The starting design is an 85-residue helical minibinder that lays its second and third helices across the sheet of the human ubiquitin-like protein NEDD8.

Target sequence: MLIKVKTLTGKEIEIDIEPTDKVERIKERVEEKEGIPPQQQRLIYSGKQMNDEKTAADYKILGGSVLHLVLALRGG

Starting design: SGKERLIRWLREAEPRIARAAGRGAAKARNAVKIVIKIVRESDDESFFDMLMDVFESLLKVFGIDDPELKRRFRRALDEWRREMQ

Predicted starting complex, target first:
């Protein structure tokens, strides 16, 4: 399914993921497109910071969902 | 509520944030709207550290060095956090 990742500067990227993909895999797809290491990525969906060990399905992410990417200033 | 006061403060601070962003003013206004959306969707006190990091990231992305904005955001967050305890 296709989802969008939107930055604070308004940049949007599309990535193709499966419901079973872990958040850490989503961060790897973001790194492939943006060059940002996963350790510096904070992904936020529905007001929740997403946990690397959980899956897209755990957060009820569907095709067309928009995730917010924020850079972690203190590691995390 | 504390959430609504924080959102109101963000809307009131938007012109100062946009002015401080200089050439990035339009994008900074949109980023404030994104932060407001994240705040509105947050319902749990476990999100406060995340919200502080989101706001600090906004300031960093747009090159804004304004300690007063950080302090006021943190103060509004702390007031909201105390209301939930």
């Amino acid at each position: 399914m296709l989802i969008k990742v939107k930055t604070l500067t308004g940049k949007e990227i599309e990535i193709d993921i499966e419901p079973t993909d872990k958040v850490e895999r989503i961060k790897e797809r973001v790194e492939e497109k943006e060059g940002i290491p996963p350790q510096q990525q904070r992904l936020i969906y529905s007001g929740k910071q997403m946990n690397d060990e959980k899956t897209a399905a755990d957060y009820k992410i569907l095709g067309g969902s928009v995730l917010h990417l924020v850079l972690a200033l203190r590691g995390g | 509520s504390g959430k609504e006061r924080l959102i109101r403060w963000l809307r009131e601070a938007e012109p100062r944030i946009a002015r401080a962003a200089g050439r990035g003013a339009a994008k900074a206004r949109n980023a404030v709207k994104i932060v407001i959306k994240i705040v509105r969707e947050s319902d749990d006190e476990s999100f406060f550290d995340m919200l502080m990091d989101v706001f600090e990231s906004l300031l960093k992305v747009f090159g804004i060095d304004d300690p007063e904005l950080k302090r006021r955001f943190r103060r509004a967050l702390d007031e909201w956090r105390r209301e939930m305890q």

Every structure and outcome here is predicted; no binding has been measured.

On binder helix 2, A31, I34 and I38 cover the target's L8, H68 and I44, and E41 rests on target S46. On helix 3, F47 meets target G47 and K48, M50 lies against target I44 and Q49, and V54 touches target V70. Binder D53 forms a salt bridge with target R42, and binder K60 reaches target L73. Each step alters the parent, meaning the best design so far, and substituted positions are always the binder's.

## Step 1: positions 38, 41 and 62

The substitutions are I to Q at position 38, E to T at 41 and F to R at 62. I38 sits on target I44 and H68, E41 touches target S46, and F62 grazes target L8 and T9. The variant ranks far worse and has no reliable placement on NEDD8. Making two hydrophobic side chains polar may be responsible.

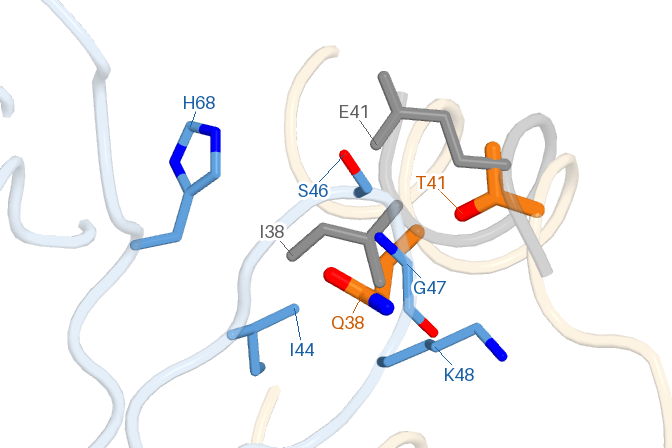
I to Q at 38 and E to T at 41 near target I44, S46 and H68, with old side chains gray, new ones orange and target residues blue. Throughout, dashed lines are the polar contacts of just the one model drawn; the text counts only contacts that most of the models share.

## Step 2: positions 47, 50 and 53

This step makes F to D at position 47, M to F at 50 and D to Q at 53, where the old residues span target R42, I44 and G47 through Q49. The ranking hardly moves, and the parent stays. D47 pairs with target K48 and F50 spreads wider, but Q53 offers target R42 only a hydrogen bond, so gains and losses may cancel.

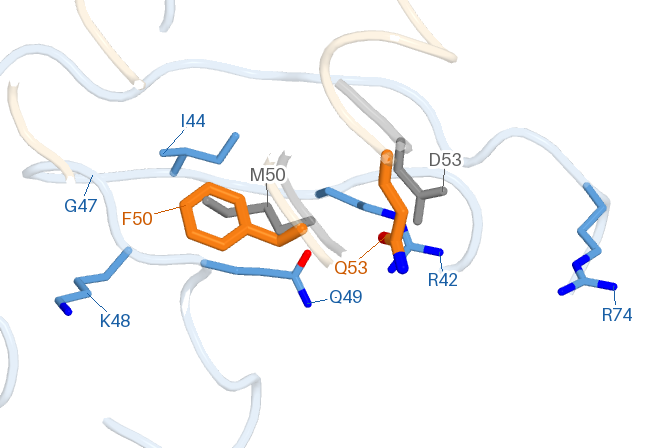
M to F at 50 and D to Q at 53, with target R42, I44, K48 and Q49.

## Step 3: positions 31, 34 and 62

A to V at position 31, I to F at 34 and F to H at 62 all alter residues around target L8; I34 also touches target H68. The calculation strongly disfavors the set and cannot place it with confidence. Crowding around target L8 is one possible cause.

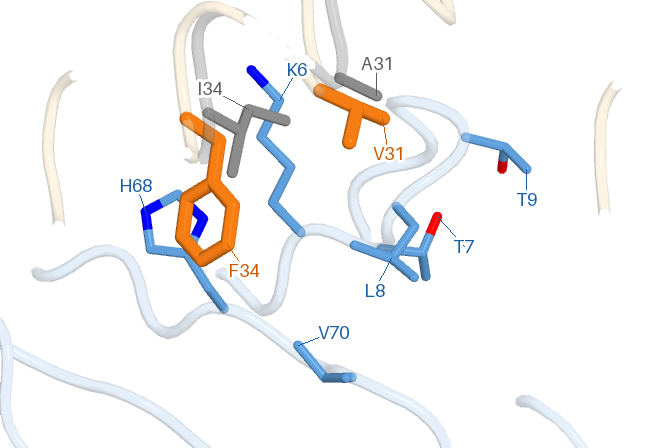
I to F at 34 and A to V at 31, with target L8, T9 and H68.

## Step 4: position 53

D to W at position 53 replaces the salt-bridge partner of target R42. The design comes out ahead and becomes the parent. W53 lies across target R42, I44, Q49 and V70, and its broad ring probably covers enough surface to repay the lost charge pair.

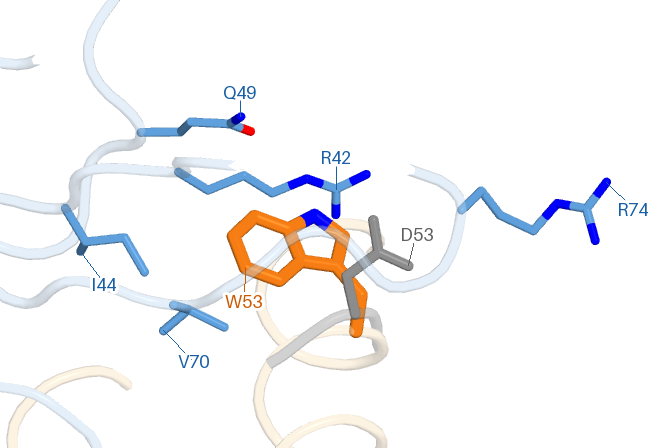
D to W at 53, with target R42, I44, Q49 and V70.

## Step 5: position 42

S to V at position 42 changes a loop residue that hydrogen-bonds to the backbone of target G47. This ranks far better and is kept. V42 rests against that glycine, and binder F47 now reaches target Q49. Glycine leaves its backbone exposed, and a small nonpolar cover seems to suit it better than a hydroxyl.

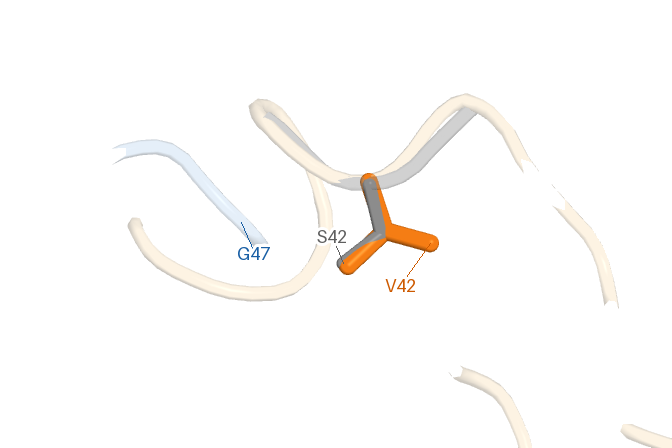
S to V at 42, with target G47.

## Step 6: positions 42, 53 and 56

V to S at position 42 and W to D at 53 come with E to L at 56. V42 covers target G47, W53 spans the patch around target R42, and E56 skims target L73. The variant falls far behind. L56 settles on target L73 while binder K60 leaves it, and the original polar contacts return. Undoing both earlier gains probably explains the drop.

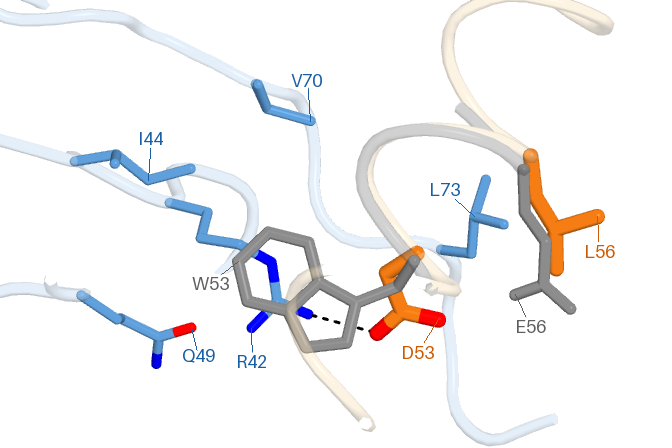
W to D at 53 and E to L at 56, with target R42, I44, V70 and L73.

## Step 7: position 60

K to M at position 60 removes the charge from a side chain lying on target L73. The prediction puts it level with the parent, which stays. M60 keeps that contact and adds target R74, suggesting that the lysine's charge is dispensable.

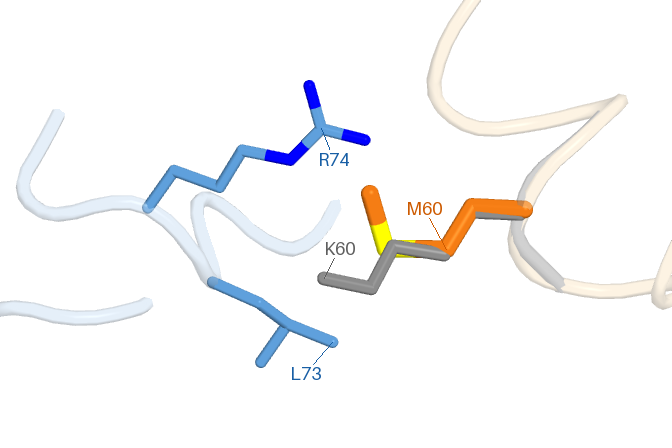
K to M at 60, with target L73 and R74.

## Step 8: positions 43, 47 and 53

The substitutions are D to E at position 43, F to E at 47 and W to D at 53. D43 has no lasting contact, F47 touches target K48 and Q49, and W53 covers target R42 and its neighbors. The calculation slightly favors the set, and all three carry forward.

E47 lies along target K48 and hydrogen-bonds to the backbone of target Q49, D53 regains its salt bridge, and binder V54 meets target V70. E43 stays off the target. Acids near these basic residues may offset the loss of tryptophan, though no single substitution can be credited.

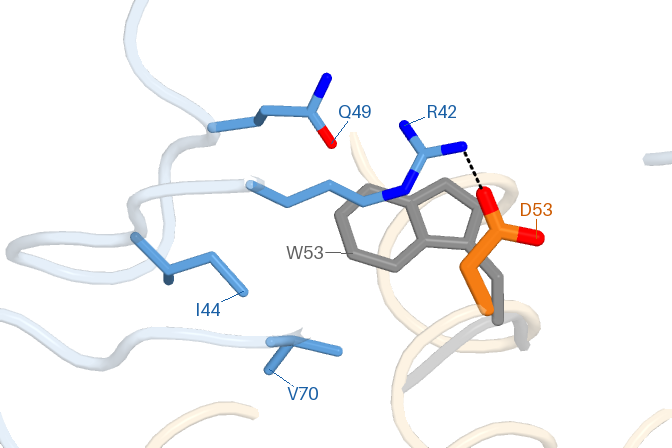
W to D at 53, with target R42, I44, Q49 and V70.

## Step 9: positions 37, 50 and 57

K to S at position 37 joins M to F at 50 and S to A at 57. M50 sits on target I44, K48 and Q49, while K37 brushes target H68 and S57 brushes target L8, V70, L71 and L73. The result ranks far worse. F50 shifts toward target R42, and helix 2 loses contacts with target L8, H68 and I44. The rigid ring could be tilting the binder, but it is tolerated in step 2, so context or the other substitutions must matter.

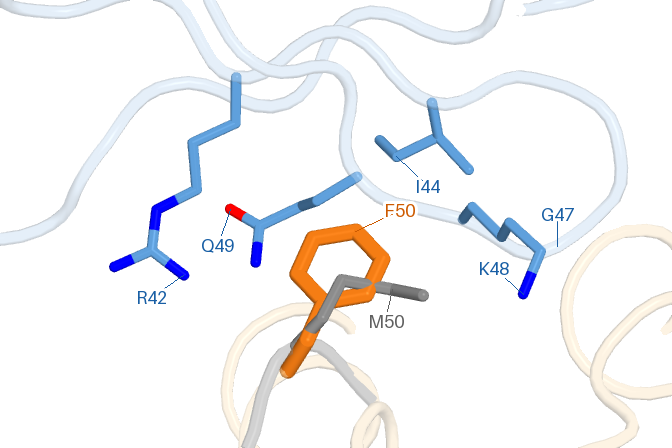
M to F at 50, with target R42, I44, K48 and Q49.

## Step 10: position 41

E to N at position 41 shortens a residue that touches target S46 and hydrogen-bonds to the backbone of target G47. It comes out slightly behind. N41 keeps the first contact but loses the bond, probably for lack of reach.

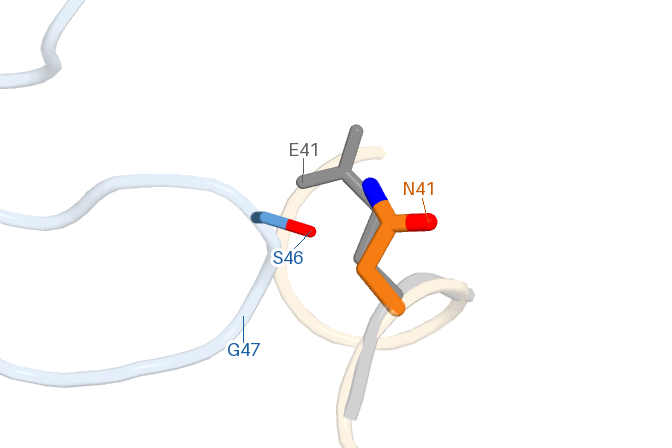
E to N at 41, with target S46 and G47.

## Step 11: position 27

K to H at position 27 alters a residue at the fringe of target L8 and T9. It is slightly disfavored. H27 is just as peripheral, and although helix 3 gains contacts with target L73 and G76, the contacts do not explain the decline.

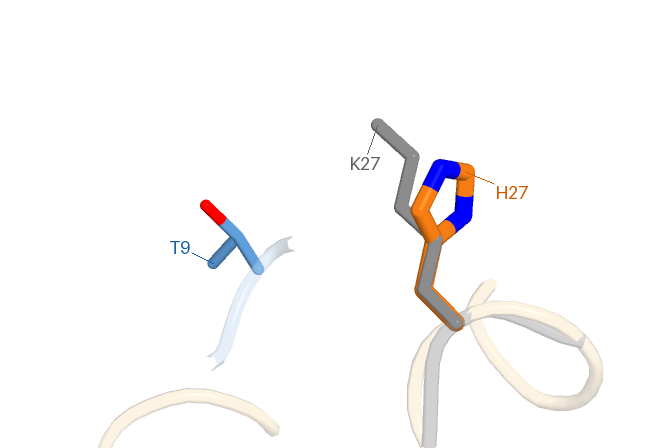
K to H at 27, with target T9.

## Step 12: position 41

E to Y at position 41 puts a ring where glutamate meets target S46 and the G47 backbone. The design ranks worse. Y41 retains only target S46, and binder V54 and K60 lose target V70 and L73. The missing hydrogen bond probably costs something again, and the bulk may also displace helix 3.

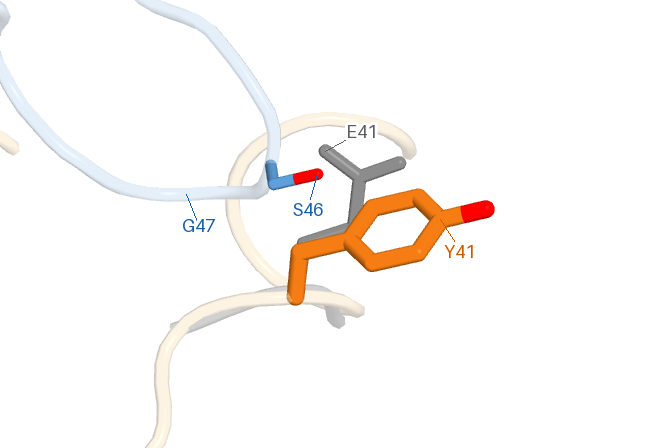
E to Y at 41, with target S46 and G47.

## Step 13: positions 45, 57 and 60

This step makes E to A at position 45, S to A at 57 and K to H at 60. E45 has no stable partner, S57 lightly touches target L8, V70, L71 and L73, and K60 lies on target L73. The calculation favors the variant, making it the parent. The contacts are essentially unchanged and do not account for the gain; the alanines may stabilize helix 3.

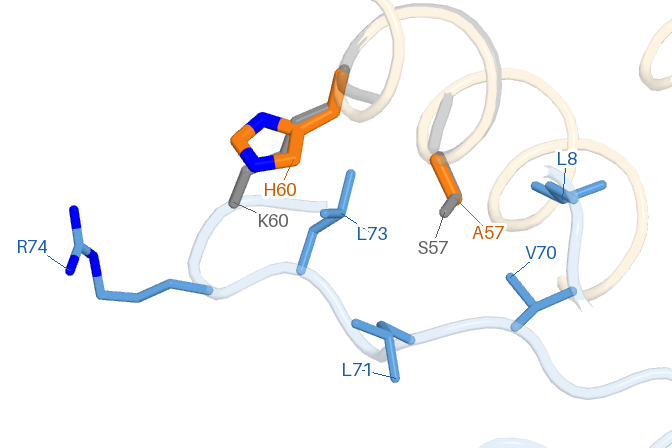
S to A at 57 and K to H at 60, with target L8, V70, L71 and L73.

## Step 14: position 62

F to Y at position 62 adds a hydroxyl to a ring that now rests on target T9. It ranks about the same and is not kept. Y62 hydrogen-bonds to the backbone of target L8 instead, apparently an even trade.

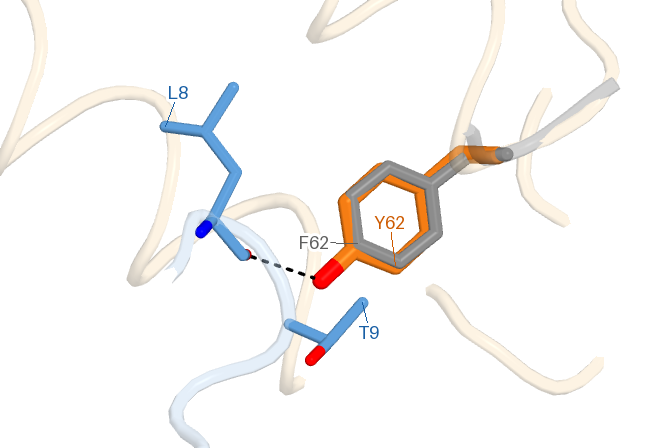
F to Y at 62, with target L8 and T9.

## Step 15: positions 42, 47 and 60

V to S at position 42, E to Q at 47 and H to Y at 60 change the partners of target G47, of K48 and Q49, and of L73, respectively. The set comes out behind. Q47 and Y60 preserve their contacts, while S42 returns to hydrogen bonding. Step 5 points to the lost valine, though removing a charge beside target K48 may contribute.

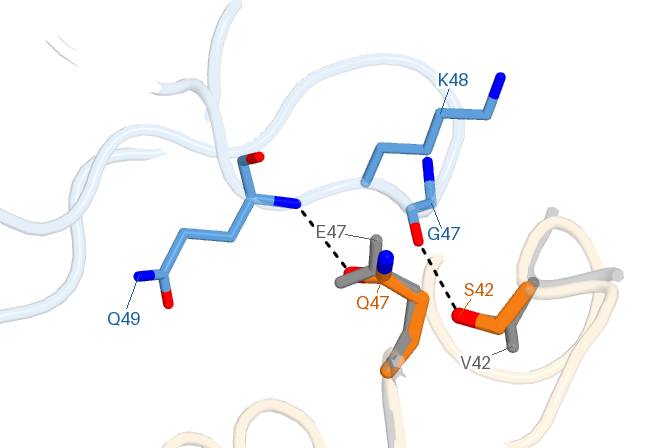
E to Q at 47 and V to S at 42, with target G47, K48 and Q49.

## Step 16: positions 38, 57 and 61

I to H at position 38 accompanies A to F at 57 and V to T at 61. I38 covers target I44 and H68, A57 just reaches target L8, V70, L71 and L73, and V61 skims target T9. The variant is strongly disfavored. H38 and T61 keep the same neighbors, F57 presses on those that alanine only approached, and binder D53 sits less closely against target R42. Crowding at 57 or polarity over target I44 could be the cause.

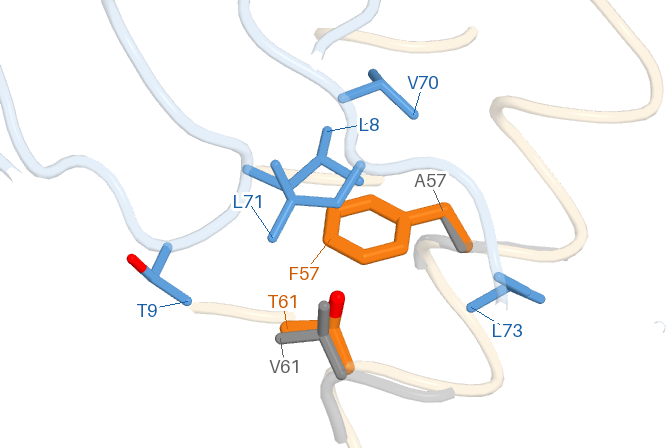
A to F at 57 and V to T at 61, with target L8, T9, V70 and L73.

## Step 17: positions 31, 34 and 56

The substitutions are A to M at position 31, I to Y at 34 and E to M at 56. A31 and I34 share target L8, I34 also meets target H68, and E56 grazes target L73. This ranks far worse. M31 adds target T9 and Y34 hydrogen-bonds to target H68 and the K6 backbone, but binder I38 loses target I44. The larger residues may prop helix 2 away from the sheet.

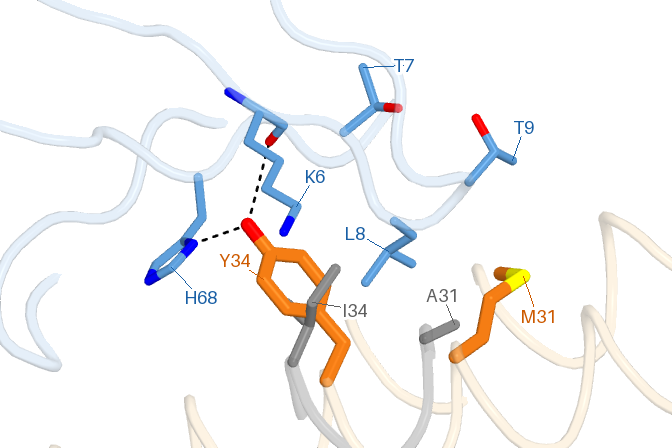
I to Y at 34 and A to M at 31, with target K6, L8, T9 and H68.

## Step 18: position 34

I to E at position 34 places a charge where isoleucine touches target L8 and H68. It comes out slightly behind in the prediction. E34 leaves target L8 for a salt bridge with target K6 and a hydrogen bond to target H68, which seem to repay most of the lost hydrophobic contact.

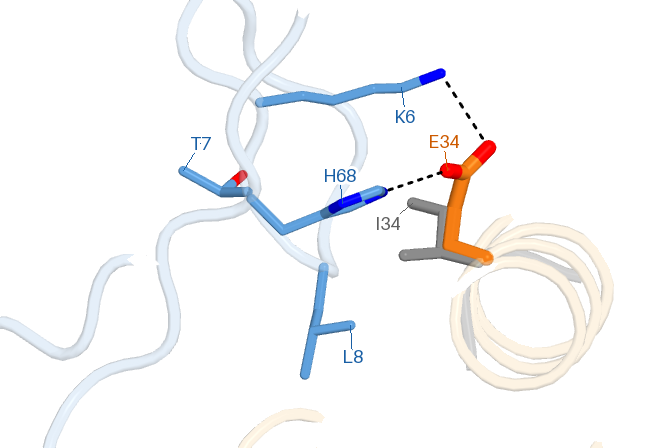
I to E at 34, with target K6, L8 and H68.

## The final design

The best design comes from step 13: SGKERLIRWLREAEPRIARAAGRGAAKARNAVKIVIKIVREVEDASEFDMLMDVFEALLHVFGIDDPELKRRFRRALDEWRREMQ

It ranks far better than the start and has a confidently predicted interface. It carries S to V at position 42, D to E at 43, E to A at 45, F to E at 47, S to A at 57 and K to H at 60.

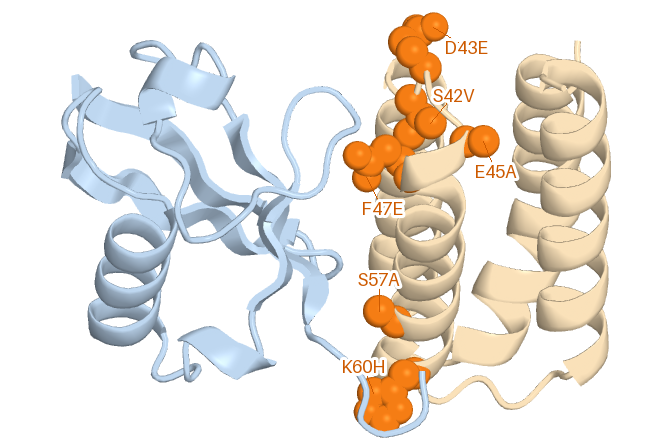
The final complex, with the target pale blue, the binder pale orange and side chains that differ from the start as orange spheres.

## What NEDD8 wants from a binder

The predictions favor a close nonpolar cover over target L8, I44, H68 and V70, supplied by binder A31, I34, I38, M50 and V54. The clearest single gain is valine at binder position 42, against target G47. Around this core, glutamate at 41 reaches the backbone of target G47, and glutamate at 47 fits beside target K48 and Q49. Position 53 can meet target R42 with aspartate or tryptophan, the latter ranking better when changed alone. Position 60 accepts lysine, methionine or histidine against target L73, and 62 accepts phenylalanine or tyrosine.

The calculation disfavors serine at 42, asparagine or tyrosine at 41 and, mildly, histidine at 27 or glutamate at 34. Bulky residues at 31, 34 or 57 and polar ones at 38 also look best avoided, although that evidence comes only from combined substitutions. Extra contacts tend not to be favored when they loosen the existing cover over the sheet.